A binder for this site on the DUF3833 domain-containing protein from Aliivibrio faces a mixed chemical problem. Aromatic and aliphatic side chains on strands, loops and a leucine-rich helical segment lie among charged groups, so covering the greasy surface risks stripping water from a charge without giving it a partner. All structures here were modeled, and every effect on binding is a prediction, not a measurement.

Target sequence: MKRLSLLLLSLFLFGCSSQDISDYEEASPTFSMKTFFEGDLKAEGIVKDFSGTVIRTFVVDLQAQWNGSTLTLDEQFLFNDGEEQDRTWIIKDLGNNSYTGTAGDILDTAYGKSAGNALNWQYSMILKVDDSHYEVEFDDWIYQISDSVVINQTEIYKWGIQVGEVVLVIRK

Starting design, a 69-residue minibinder with three helices: SREEKQQKMVDLYESLIALTEEMIREEKEAGGEDSEEIIRLLEFLLFMFKENLPIFQNIDYFLNKAMSQ

Each trial altered the parent, meaning the best design up to that point.

## Trial 1: L16I+N52Q

Binder L16, in helix 1, had no lasting contact with the target, while N52, in helix 2, lay against target K158 and hydrogen-bonded to its backbone. The pair was predicted to be neutral, and the parent stayed. Binder I16 remained out of contact. Q52 kept the hydrogen bond and also reached target W159, but the longer amide brought no evident advantage.

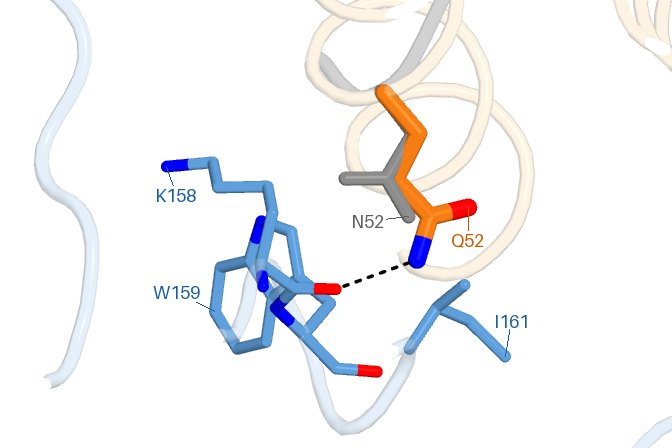
N52Q beside target K158, W159 and I161, with the old side chain gray, the new one orange and target residues blue. Only one of the repeated predictions is pictured each time, with dashes for its possible hydrogen bonds; the text follows the consensus of the predictions, so the two can differ.

## Trial 2: E51K+L63Y

Binder E51, in helix 2, formed a salt bridge with target K158 and a hydrogen bond to W159. Binder L63, in helix 3, nestled against target D49, I55 and G164. Together the changes were predicted to be strongly deleterious, and no reliable binding arrangement emerged. A lysine facing a lysine could repel, and tyrosine might be too bulky, but the effects could not be separated.

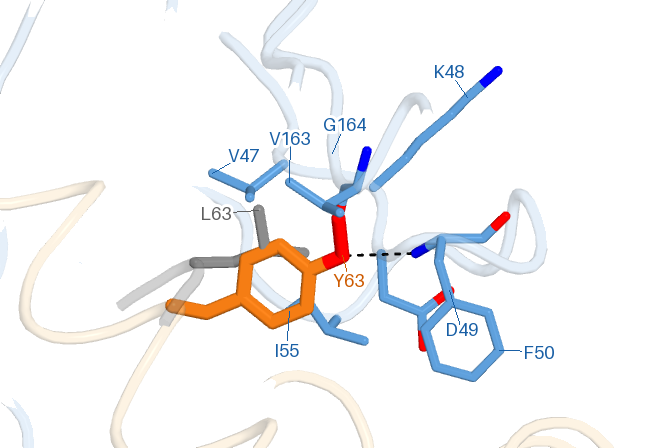
L63Y among target D49, I55, V163 and G164.

## Trial 3: M48Y

Binder M48, in helix 2, rested on target W159. Tyrosine here was predicted to be strongly deleterious, leaving the binder's placement uncertain. A rigid ring probably could not fit where flexible methionine had.

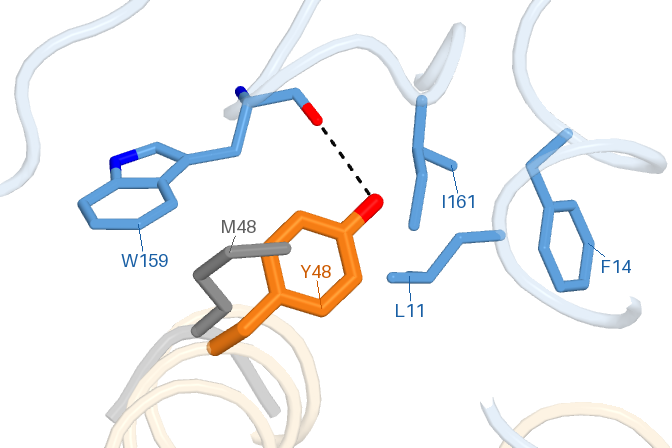
M48Y near target L11, F14, W159 and I161.

## Trial 4: Q6D+E27S+F62N

In binder helix 1, Q6 touched target F50 and E27 had no stable partner on the target. Binder F62, in helix 3, covered target L127, V129 and Y134. The prediction was strongly deleterious, with no dependable model of the complex. Replacing a phenyl ring with a small amide on a nonpolar patch was a plausible cause, though the other changes may have contributed.

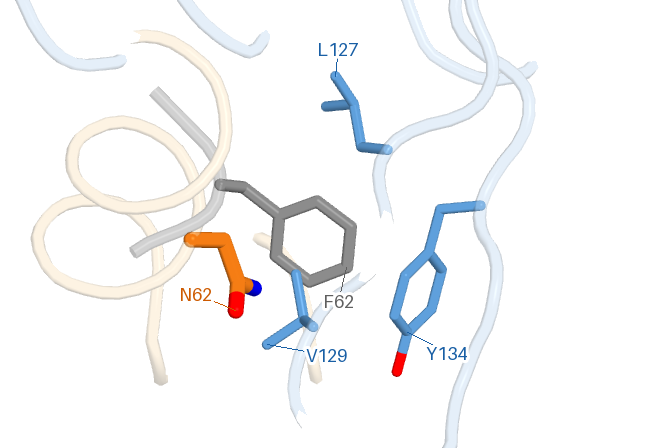
F62N with target L127, V129 and Y134.

## Trial 5: N52L

Binder N52 still supplied its hydrogen bond to the backbone of target K158. Leucine was predicted to be beneficial and was carried into a new parent. Binder L52 gave up that bond but lay against target K158, W159 and I161. Since glutamine had brought no apparent gain, this spot seemed to reward hydrophobic coverage over hydrogen bonding.

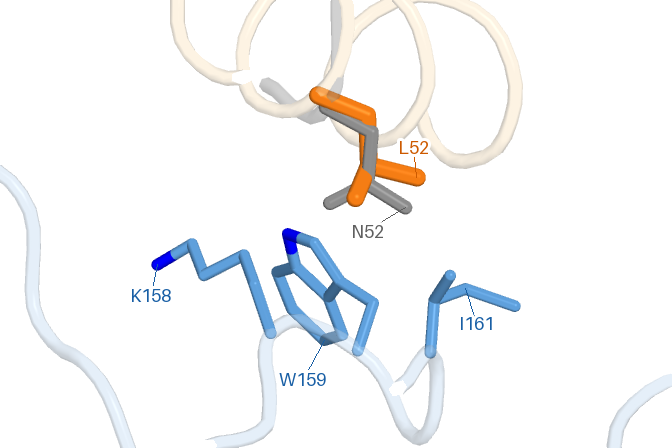
N52L beside target K158, W159 and I161.

## Trial 6: E26R+L63Y

In this parent, E26 of binder helix 1 formed a salt bridge with target R3, and binder L63 still met target D49, I55 and G164. The combination was predicted to be strongly deleterious, and the binder could not be placed with confidence. As in trial 2, tyrosine came with a charge reversal opposite a basic target residue, so crowding, repulsion or both could have been responsible.

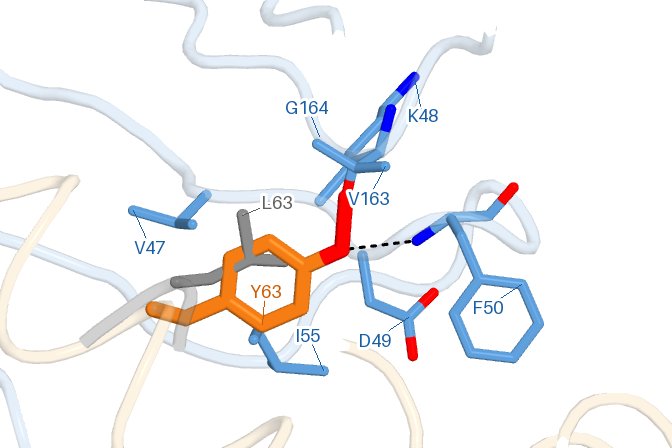
L63Y surrounded by target V47, D49, F50, I55 and G164.

## Trial 7: L45Y+M48H

Binder L45, in helix 2, contacted target L7, L8 and L11, and binder M48 leaned on target W159. These changes were predicted to be deleterious. Binder Y45 instead met target L9, S10 and L13, while H48 touched target L13 and W159. Binder helix 1 also lost contacts with target R3 and L4, suggesting that the rings disturbed the fit of the target's leucine-rich segment.

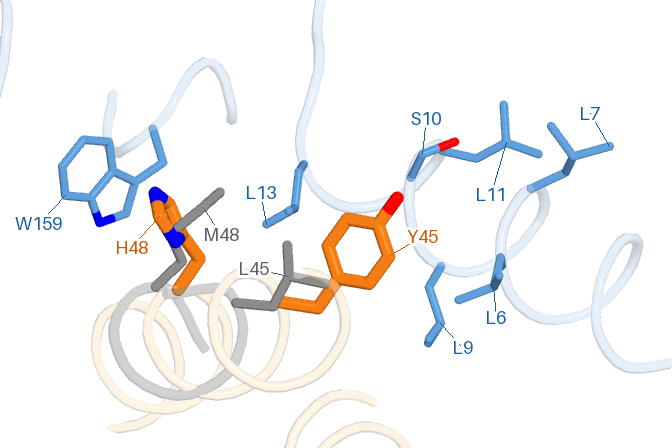
L45Y+M48H near target L7, L9, S10, L11, L13 and W159.

## Trial 8: L63I

Binder L63 sat against target D49, I55 and G164. Even its isomer, isoleucine, was predicted to be deleterious. Binder I63 kept target I55 and reached V163, but lost D49 and G164. Shape apparently mattered as well as hydrophobicity: isoleucine branches closer to the backbone and fills the space differently.

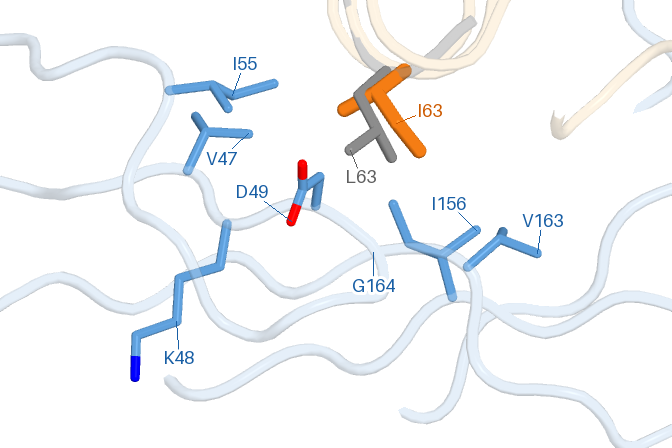
L63I with target D49, I55, V163 and G164.

## Trial 9: I59P+A66V

Binder I59, in helix 3, touched target F50 and V163, and A66, in the binder's terminal loop, touched target L127. The pair was predicted to be beneficial, and both entered the parent. Binder P59 retained only target F50, while V66 added target F138 and binder Y61 gained a hydrogen bond to target D130. Valine may have filled a nonpolar gap, and proline may have steadied the start of its helix, but neither was tested alone.

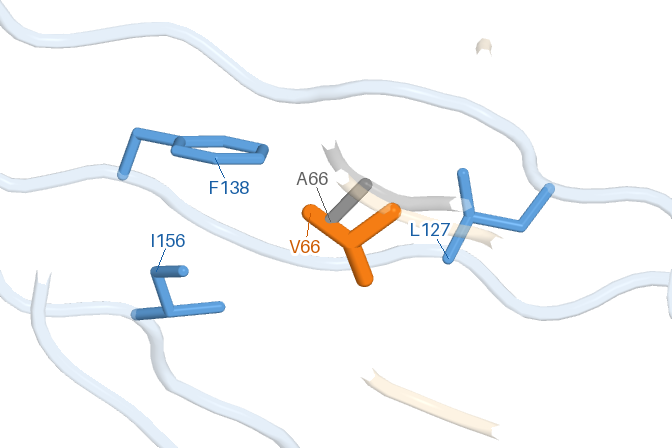
A66V beside target L127, F138 and I156.

## Trial 10: F44S

Binder F44, in helix 2, lay against target W159. Serine was predicted to be neutral, so the parent kept phenylalanine. Binder S44 made no persistent contact. The ring was apparently dispensable, perhaps because other binder side chains still covered the tryptophan.

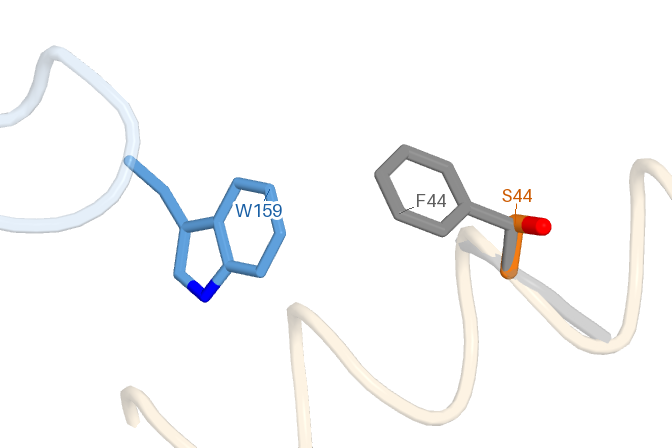
F44S next to target W159.

## Trial 11: Y61K

Binder Y61, in helix 3, rested on target V129 and hydrogen-bonded to D130. Lysine was predicted to be beneficial, and it joined the parent. Binder K61 still touched target V129 and now formed a salt bridge with D130. Lysine likely suited this boundary because it offers a hydrocarbon stem to the valine and a positive tip to the aspartate.

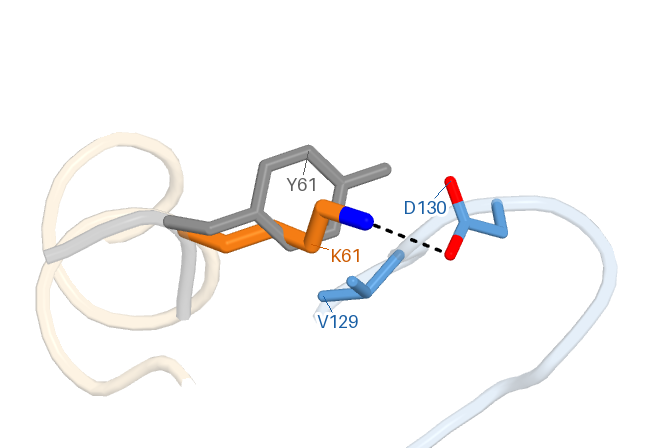
Y61K with target V129 and D130.

## Trial 12: Q6I+L16K+P54A

Binder Q6 touched target F50, binder L16 only grazed target L7, and P54, in binder helix 2, met target Y134. The set was predicted to be beneficial, and all three changes were kept. Binder I6 and A54 retained their partners, K16 hydrogen-bonded to target S10, and binder E51 gained contact with target Y134. A greasier neighbor for target F50, the new hydrogen bond or a more regular helix without proline could each have helped.

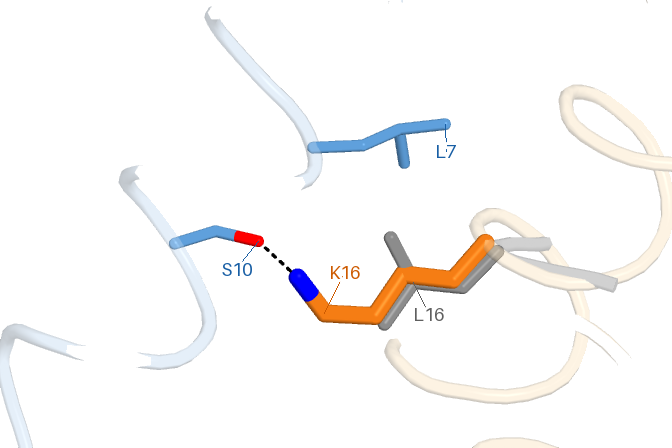
L16K near target L7 and S10.

## Trial 13: E51D+L52I+Q69R

Binder E51 engaged target Y134, K158 and W159, binder L52 covered target K158, W159 and I161, and the binder's terminal Q69 touched target D105. This combination was predicted to be strongly deleterious. Binder D51 preserved the salt bridge and hydrogen bond, but I52 kept only target W159, and R69 left target D105 for a backbone hydrogen bond with Q85. Poorer coverage by isoleucine was a likely, though unisolated, contributor.

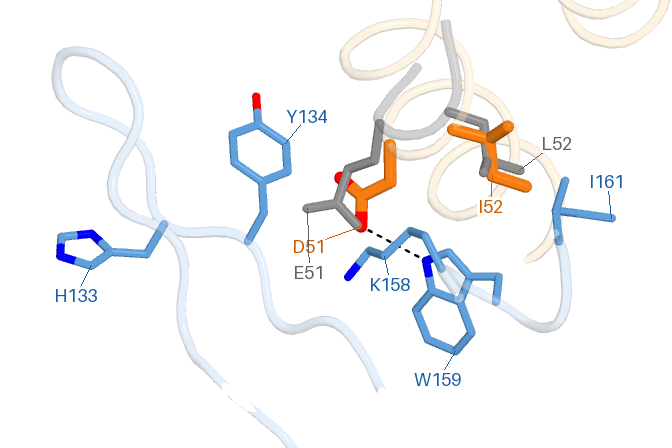
E51D+L52I with target Y134, K158, W159 and I161.

## Trial 14: M48Q+P59I

Binder M48 now spanned target L11 and W159, and binder P59 rested on target F50. The two changes were predicted to be deleterious. Binder Q48 lost target L11, while the restored I59 left target F50 and only brushed D49 and V163. Either loss could have mattered, although every design lacking methionine at binder position 48 had fallen behind its parent, consistent with a need for a flexible, nonpolar chain.

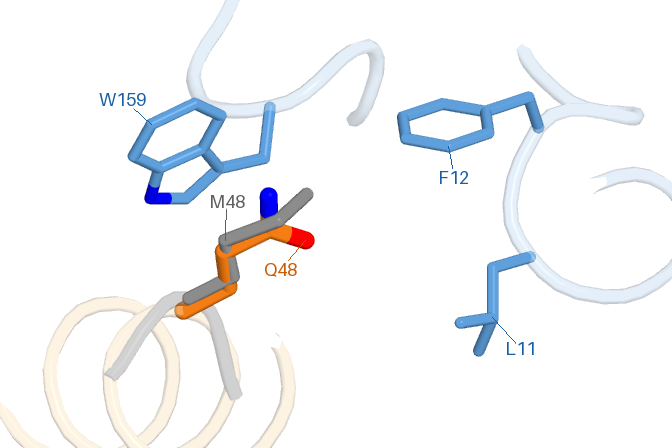
M48Q near target L11, F12 and W159.

## Trial 15: I55R

Binder I55, in helix 2, lay against target K158 and V163. Arginine was predicted to be strongly deleterious. Binder R55 abandoned both for target Y134, where it made a hydrogen bond, and several helix 1 contacts disappeared. A long, positive side chain probably could not settle between a valine and a like-charged lysine.

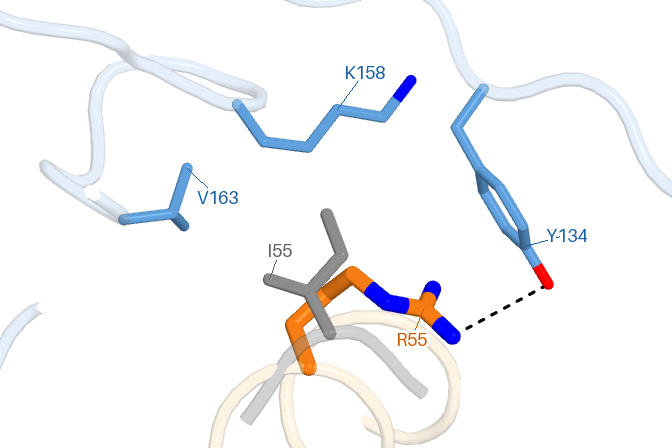
I55R with target Y134, K158 and V163.

## The best design and its interface

The best design came from trial 12 and carried Q6I+L16K+N52L+P54A+I59P+Y61K+A66V. It was predicted to be a large improvement on the start, with a confidently modeled interface.

Final sequence: SREEKIQKMVDLYESKIALTEEMIREEKEAGGEDSEEIIRLLEFLLFMFKELLAIFQNPDKFLNKVMSQ

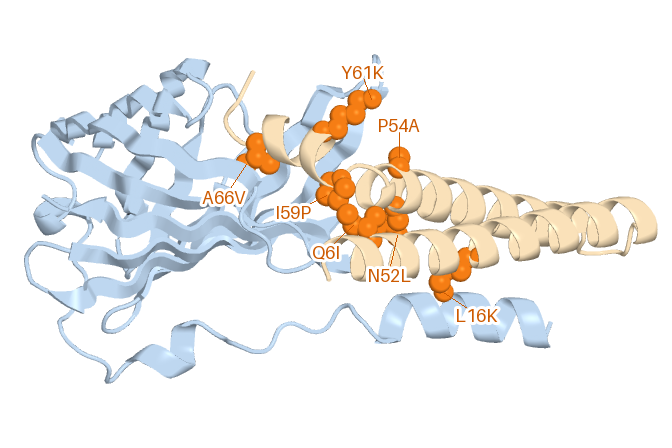
The whole final complex, with the target pale blue, the binder pale orange and side chains that differ from the start as orange spheres.

The predictions favored closely fitted nonpolar side chains on the binder: methionine at 48 and leucine at 52 around target W159, isoleucine at 55 against target K158 and V163, and leucine at 63 beside target I55 and G164. Lysine at binder position 61 suited target V129 and D130, whereas the ring at 44 was optional.

Evidence from combined changes was less direct. It favored keeping binder E26 and E51 opposite target R3 and K158, binder L45 against the leucine-rich segment, binder I6 and P59 on target F50, and binder F62 and V66 over the patch spanning target L127, V129, Y134 and F138. The models argued against rings at binder position 48, arginine at 55, isoleucine at 63 and, more tentatively, isoleucine at 52, tyrosine at 63 or positive charges facing the target's basic residues.